YgiN is a quinol monooxygenase from Alphaproteobacteria, and the sequence used here may represent a single domain of it. The site of interest combined a methionine-rich helical surface with a neighbouring strand that carried both positive and negative side chains.

Target sequence: MLILMGHITLAPSDVAEFLADTRDFVANTRKLDGCLFYSIAMDDQASGRVLTVERWKDQDALTAHTQRPEMAEVMGKWMGTIKMDIQKYDASNERDLTN

Starting nanobody (VHH): DVQLVESGGGLVQAGGSLRLSCAASGFTYTDPLVYWGRQAPGKGREWVSGILFDGLVIAYASSVKGRFTISRDNAKNTLYLQMNNLKPEDTALYYCARRERYNHLFYEYWGQGTQVTVSS

Here is the predicted structure of the unmutated complex.
Amino acid sequence: MLILMGHITLAPSDVAEFLADTRDFVANTRKLDGCLFYSIAMDDQASGRVLTVERWKDQDALTAHTQRPEMAEVMGKWMGTIKMDIQKYDASNERDLTN
Amino acid sequence: DVQLVESGGGLVQAGGSLRLSCAASGFTYTDPLVYWGRQAPGKGREWVSGILFDGLVIAYASSVKGRFTISRDNAKNTLYLQMNNLKPEDTALYYCARRERYNHLFYEYWGQGTQVTVSS
Repeated sequence: MLILMGHITLAPSDVAEFLADTRDFVANTRKLDGCLFYSIAMDDQASGRVLTVERWKDQDALTAHTQRPEMAEVMGKWMGTIKMDIQKYDASNERDLTN
Repeated sequence: DVQLVESGGGLVQAGGSLRLSCAASGFTYTDPLVYWGRQAPGKGREWVSGILFDGLVIAYASSVKGRFTISRDNAKNTLYLQMNNLKPEDTALYYCARRERYNHLFYEYWGQGTQVTVSS
């Protein structure tokens, strides 16, 4: 299982458009079989900081998601504006919080 | 040390083509976020095209999509930008750049750039 988490930072004035432009991308991503968790959300408006958290079944699922045409479209529009600070981790032994 | 050296710029008439190269040392193109940017006189820097996620995604700014093609040759440690159907508004200093994160800080490295001038 893979966990991805970190921040996307951009000019504060661009955050609303970025979240709006990615809304359907997020909704479609959540429907993928290998997508266990996917969220892009406001963290801090004043600094233009957006939180992202993802969980993927395996690398193959993440790779398939990354290669979707929608990814290239989002990156073509936003890569010059955003800075991504996102790391990927292998995770095992998932348990309920109380266990 | 990271070094980026651009070449292949020049003067070309509208509708023409150029191929830019960016030779790198001190890293390999297989790992970092690498891209082409440009800066027209008196304007800010504009992102043009990048190879993302270790080659899984190739993305273009809308102003160049369909006319420019980015590629890389890992054996030569070189990034390329094929520019077709050039327009006067493509006139700029073209540079390649590398972005990395180290100790929670962002570092960007750029080359000196290569001038592209498109005459009408």

All structures and shifts in binding described here were computed, and none was measured. Residues are numbered sequentially along each chain, without an antibody numbering scheme.

In the starting model, the nanobody's CDR2 loop covered the helical surface. Its Leu52, Phe53, Leu56, Val57 and Ala59 spread over a stretch of the target running from Thr63 to Met79, while framework Trp47 and CDR1 Leu33 also met the target's Met79. CDR3 faced the strand through Arg99, Arg101 and Phe106. Each trial altered the best design so far, called the reference, and was compared with it. The starting nanobody was the first reference.

Trial 1 combined F53L with R101G, and predicted affinity was far lower. The binder's Phe53 had rested against target Thr66 and Met75, and its Arg101 had formed a salt bridge with target Asp85. The variant could not be placed reliably on the target. Leucine offers less surface than an aromatic ring and glycine has no side chain, so both parts of the interface may have suffered.

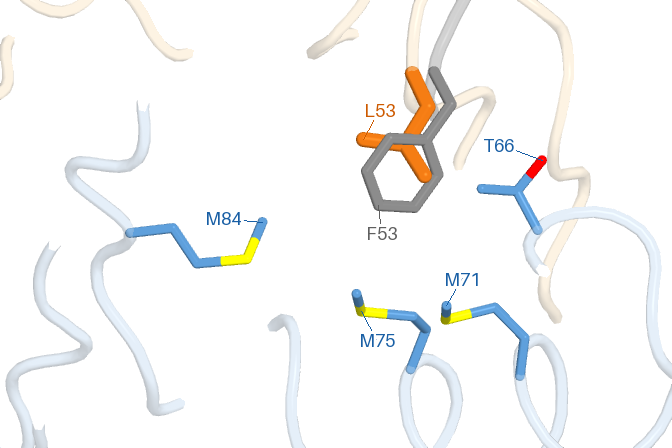
F53L beside target Thr66, Met71, Met75 and Met84, with the old side chain gray, the new one orange and target residues blue. Dashes in these pictures mark polar contacts in a single prediction; the discussion ignores those that don't recur across predictions.

In trial 2, L56S and F106Y scored far below the reference. Leu56 in CDR2 had lain across target Thr63, Thr66 and Gln67, and Phe106 in CDR3 against target Met84 and Asp85. No dependable complex emerged. A small, polar serine would probably cover the helix poorly, although its effect could not be separated from that of the tyrosine.

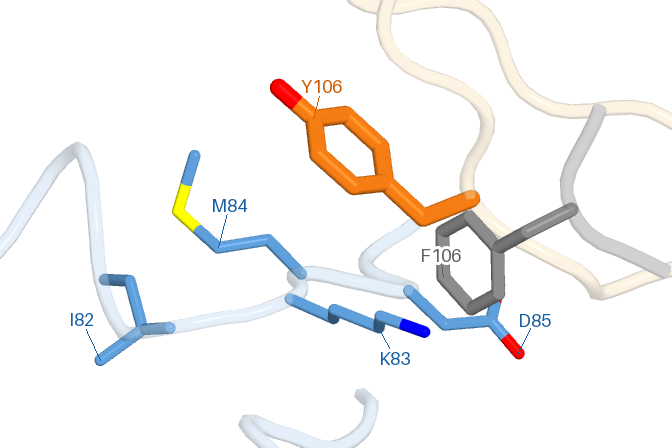
F106Y with target Ile82, Lys83, Met84 and Asp85.

Trial 3, V57T with R99F, was much inferior by the score. The binder's Val57 had nestled among target Thr66, Met71 and Ala72, while its Arg99 had hydrogen-bonded to the backbone of target Ile82. The new arrangement was uncertain. Threonine puts a hydroxyl where valine has a methyl, and a phenylalanine side chain cannot donate that hydrogen bond, so either change could have hurt.

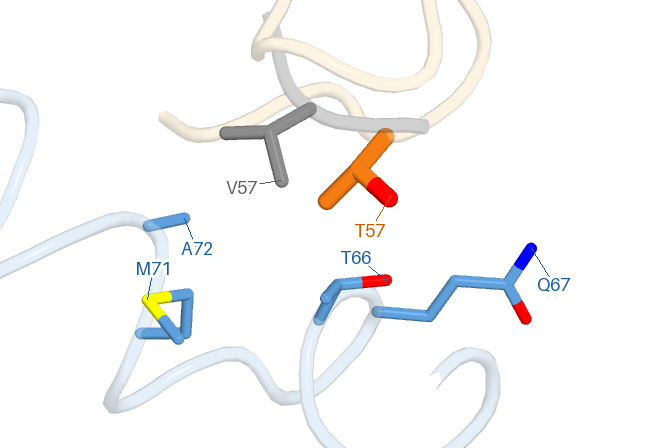
V57T among target Thr66, Gln67, Met71 and Ala72.

L56K and R99Y, in trial 4, gave much lower predicted affinity. The model settled on no trustworthy position for the nanobody. Lysine brought a charge to the spot where leucine had covered target Thr63, Thr66 and Gln67, and a rigid tyrosine may have been unable to reach the target backbone as arginine had.

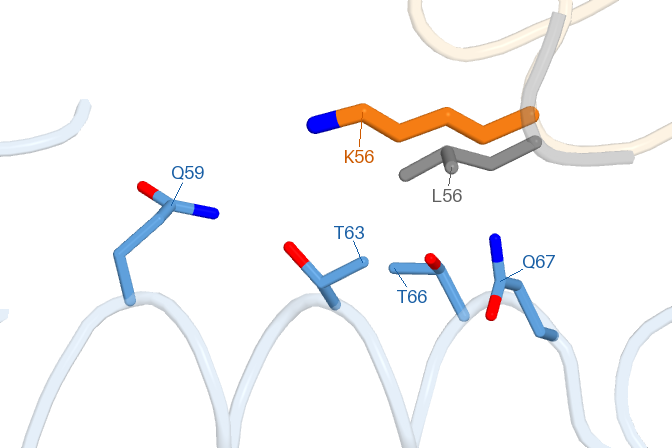
L56K near target Gln59, Thr63, Thr66 and Gln67.

Trial 5 paired L52I with R101Y and scored far below the reference. Leu52 in CDR2 had leaned on target Met75 and Met79. Isoleucine is similarly greasy but branches closer to the backbone, which might have spoiled that fit, and tyrosine removed the positive charge facing target Asp85. Without a reliable model of the complex, both explanations remained tentative.

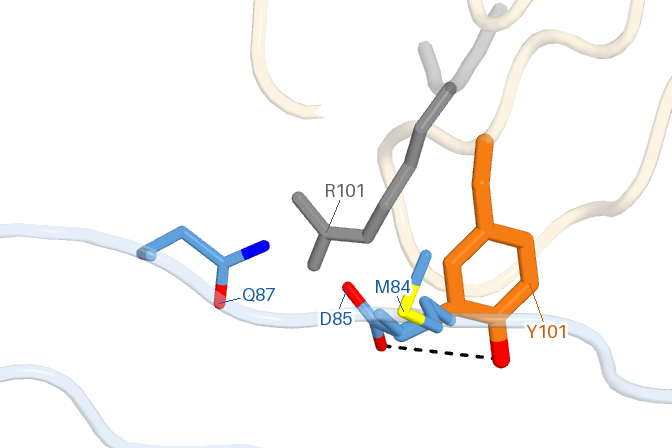
R101Y beside target Met84, Asp85 and Gln87.

With A59L and R101K in trial 6, predicted affinity was lower. The small Ala59 of CDR2 had sat against target Met75, where leucine may have been too bulky. Lysine kept the charge suited to target Asp85, though with less reach and fewer hydrogen-bond donors than arginine. How this variant would dock was unclear.

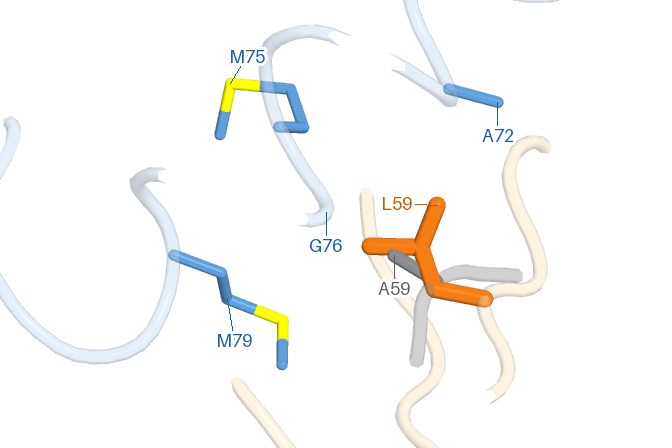
A59L with target Ala72, Met75, Gly76 and Met79.

Trial 7 brought F53L and F106Y together and was inferior by the score. The binder's Leu53 kept target Thr66 but lost Met75, and its Leu56 slipped off target Gln67. In CDR3, Tyr106 traded target Asp85 for Lys83, stayed against Met84 and hydrogen-bonded to that residue's backbone. The new bond apparently did not offset the thinner helical packing. Because this drop was smaller than in trials 1 and 2, R101G and L56S had probably contributed to those losses.

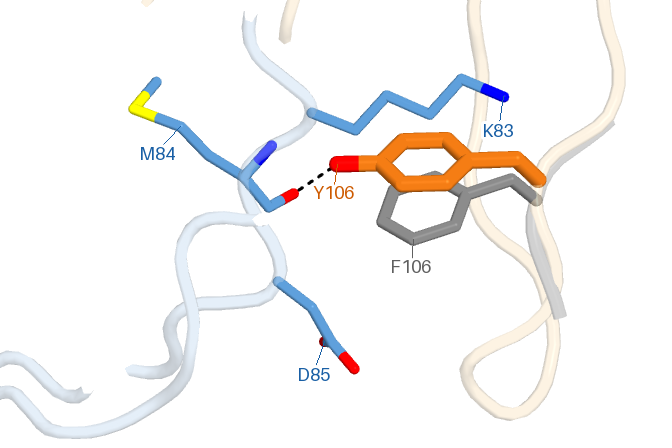
F106Y alongside target Lys83, Met84 and Asp85.

Trial 8 made the CDR3 changes R99L and H104G, and the variant scored far below the reference. The binder's His104 had made no consistent contact with the target, but glycine there could have loosened the loop. Leucine also lacked the polar tip with which arginine had bonded to target Ile82. The predicted complex was too uncertain to test either idea.

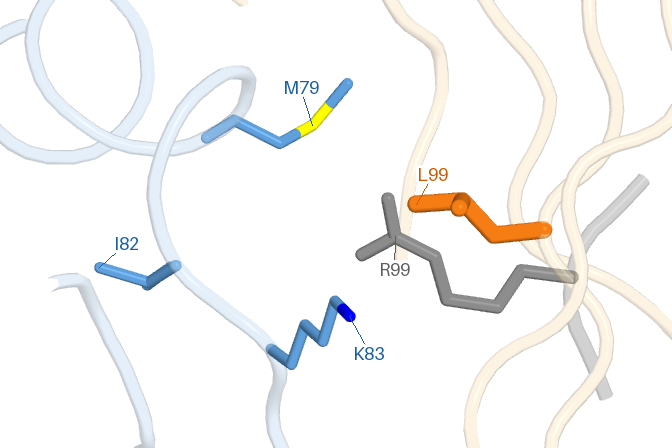
R99L near target Met79, Ile82 and Lys83.

Trial 9 made the CDR3 changes R99E and R101M, and predicted affinity was higher. The binder's Glu99 replaced the backbone hydrogen bond to target Ile82 with a salt bridge to target Lys83. Its Met101 lay against target Asp85 in place of the former salt bridge, while its Phe106 came away from target Met84 and Asp85. A less positive loop may have suited the region around the target's lysine, though neither change was tested alone. Both entered the reference.

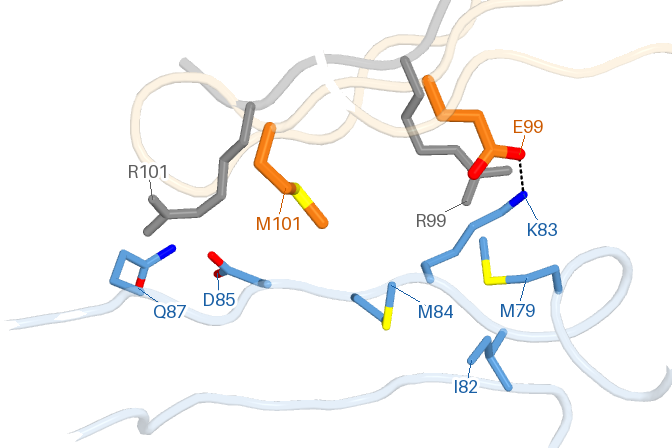
R99E and R101M with target residues including Ile82, Lys83, Met84 and Asp85.

F53N and M101Y, in trial 10, were greatly inferior by the score. The binder's Phe53 had been touching target Thr66, Met75 and Met84, whereas Asn53 only grazed Thr66. Its Leu52 lost target Met75 and Met79, and its Leu56 lost target Thr66. There were gains too: Tyr101 in CDR3 extended from target Asp85 onto Lys83 and Met84, and the binder's Val57 reached target Met75. These seemingly could not repay the disruption of CDR2's hydrophobic cluster.

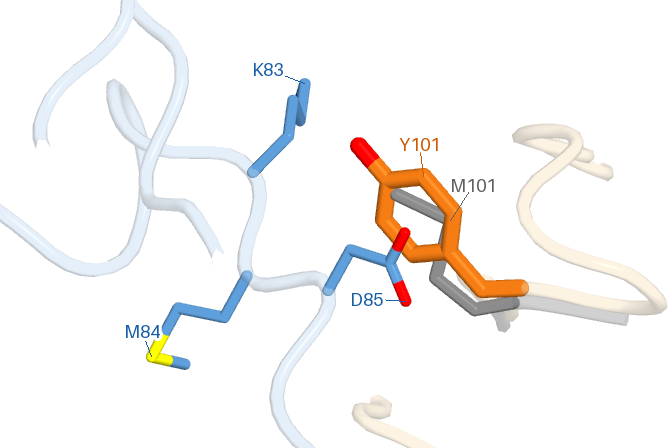
M101Y beside target Lys83, Met84 and Asp85.

Trial 11 introduced L33D and Y102R and scored above the reference. Leu33 in CDR1 had pressed on target Met79, which Asp33 only brushed. Binder position 102, in CDR3, had no lasting target contact as either tyrosine or arginine. The contacts did not explain the gain, which might have involved loop shape or charge. Both changes were carried forward.

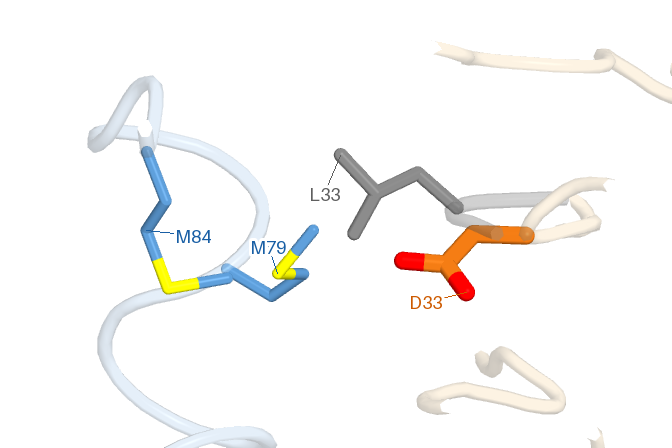
L33D near target Met79 and Met84.

In trial 12, V57F and F106Q left predicted affinity far lower. The binder's Val57 had fitted against target Thr66 and Ala72, and its Phe106 had by then settled on target Lys83. The variant had no convincing placement. A large ring may have crowded the helix, while glutamine offered less nonpolar surface to the lysine's hydrocarbon stem.

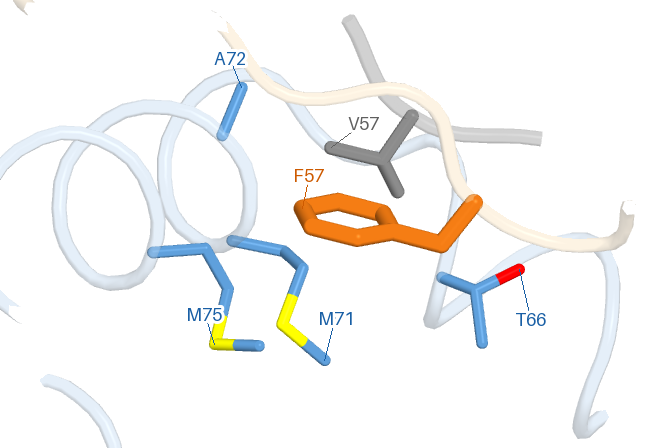
V57F among target Thr66, Met71, Ala72 and Met75.

Trial 13, M101R with H104G, scored below the reference. The binder's Met101 and His104 had both rested on target Asp85, with the histidine now hydrogen-bonding to it. Gly104 made no stable contact, and the restored Arg101 bonded to the backbone of target Met84 without regaining its salt bridge. Losing the hold on the target's aspartate was a plausible cause.

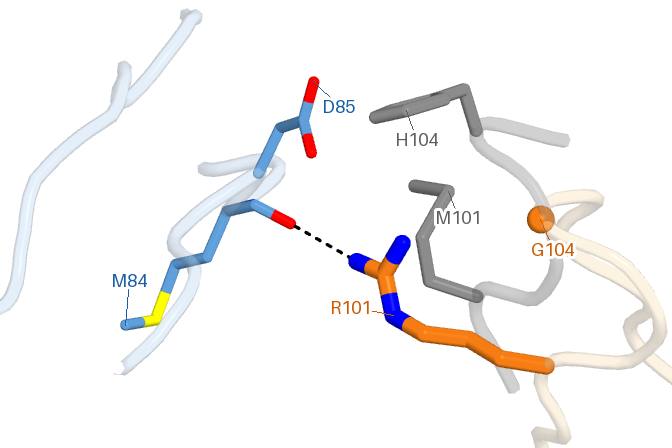
M101R and H104G by target Met84 and Asp85, with the old binder laid onto the new pose.

Trial 14 placed Y29L and P32Y in CDR1 and was superior by the score. Neither position steadily touched the target before or after, but the binder's Met101 gained contact with target Met84. The effect was presumably indirect, perhaps through the way CDR1 supported CDR3. This variant became the reference.

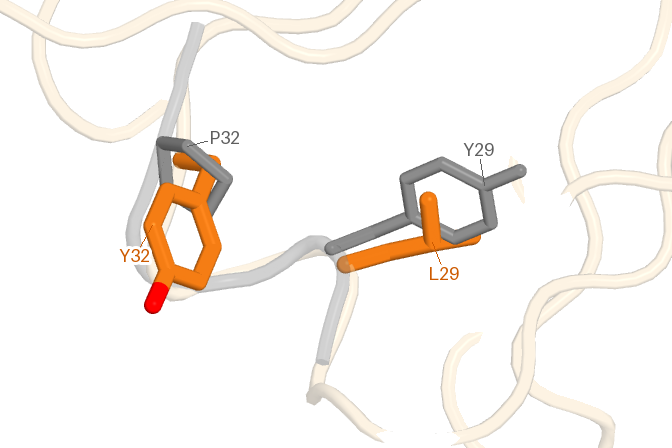
Y29L and P32Y, with no target residue close enough to be drawn.

With F53T and M101H in trial 15, predicted affinity was much lower. The binder's Phe53 had been nestled among target Thr66, Met71, Met75 and Met84, and its Met101 against target Met84 and Asp85. No reliable docking was found. Threonine was probably too small to fill that methionine-lined space, and histidine is stiffer and more polar than methionine.

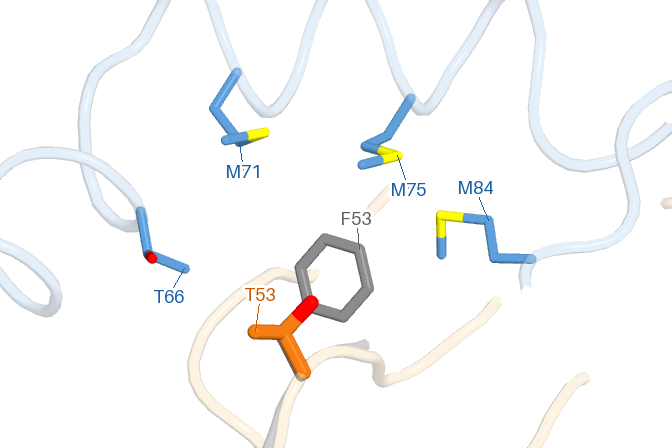
F53T amid target Thr66, Met71, Met75 and Met84.

Trial 16 joined L56S to M101E and was far inferior by the score. Serine removed the leucine surface that had covered target Thr63, Thr66 and Gln67, and glutamate would have put a negative charge beside target Asp85. Lost packing and charge repulsion were both reasonable suspects, although the geometry of the complex was left in doubt.

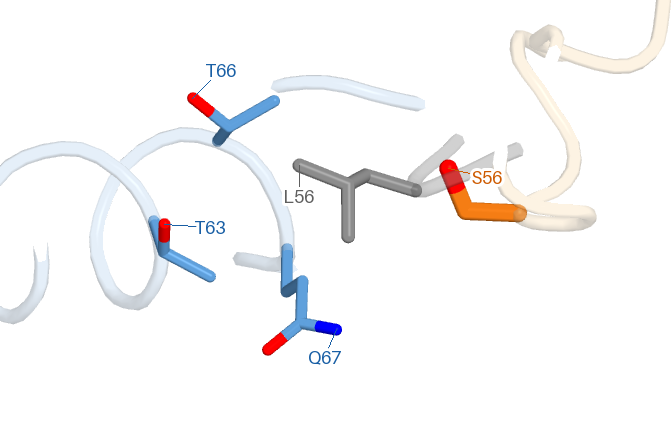
L56S by target Thr63, Thr66 and Gln67, with the variant laid onto the earlier design's pose.

D33W and M101N, in trial 17, scored far below the reference. Where the binder's Asp33 had skimmed target Met79, Trp33 lay against both Met79 and Met84, but its Asn101 gave up the strand contacts methionine had made. The binder's His104 gained hydrogen bonds to the backbone of target Met79 and Ile82. Meanwhile its Phe53 lost target Met71 and Met84, and its Val57 also lost target Met71. The bulky tryptophan may have won its contacts at the expense of more valuable ones.

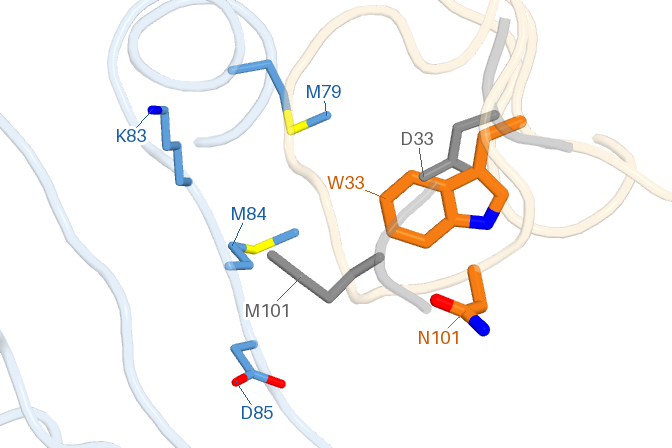
D33W and M101N with target Met79, Lys83, Met84 and Asp85.

Trial 18 combined L56S and I58K in CDR2, and predicted affinity was far lower. The binder's Ile58 had only glanced off target Ala72, whereas its Leu56 had spanned target Thr63, Thr66 and Gln67. The variant could not be positioned with confidence. Every pairing that included L56S fared this way, which pointed to the lost leucine without isolating it.

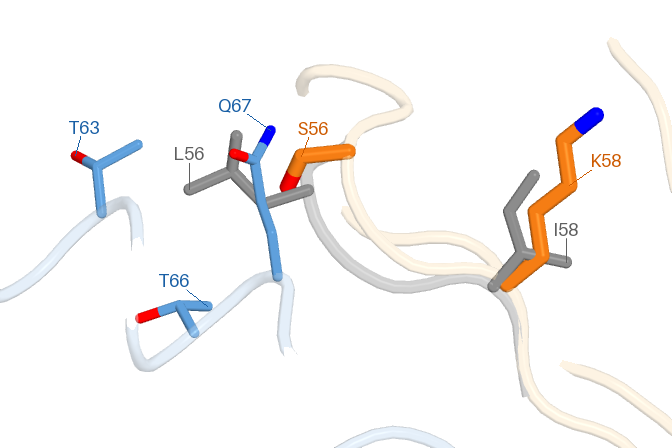
L56S and I58K near target Thr63, Thr66 and Gln67, with the variant laid onto the earlier design's pose.

The best design overall was the variant from trial 14, carrying Y29L, P32Y, L33D, R99E, R101M and Y102R. It scored far above the starting nanobody, and its interface was modelled with confidence.

Final sequence: DVQLVESGGGLVQAGGSLRLSCAASGFTLTDYDVYWGRQAPGKGREWVSGILFDGLVIAYASSVKGRFTISRDNAKNTLYLQMNNLKPEDTALYYCAREEMRNHLFYEYWGQGTQVTVSS

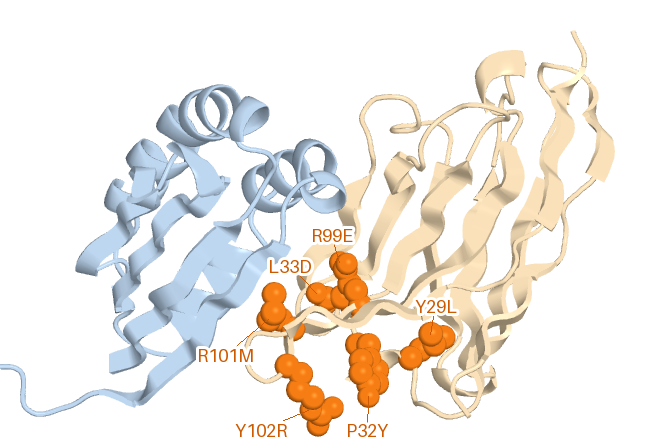
The whole final complex, with the target pale blue, the binder pale orange and the side chains that differ from the start as orange spheres.

On this target's helices, the predictions favored a closely fitted hydrophobic surface. The binder supplied Trp47 against target Gly76, Met79 and Gly80, Leu52 against target Met75 and Met79, and an aromatic Phe53 among target Thr66, Met71, Met75 and Met84. Its Leu56 covered target Thr63, Thr66 and Gln67, with compact Val57 and Ala59 beside target Ala72. Every variant that altered these CDR2 residues scored lower, though each carried a second change.

Along the strand, the predictions favored a binder with flexible, uncharged Met101 on target Met84 and Asp85, His104 hydrogen-bonding to target Asp85, and Phe106 against target Lys83. Glu99 and Met101 together were preferred to the original arginines, although the glutamate's salt bridge was not among the final model's main contacts. The changes to avoid, by these predictions, were smaller or polar side chains at binder positions 53 and 56, added bulk at 33, 57 or 59, and glycine at 101 or 104. Extra contacts on the strand did not pay when CDR2 lost part of its grip on the helices.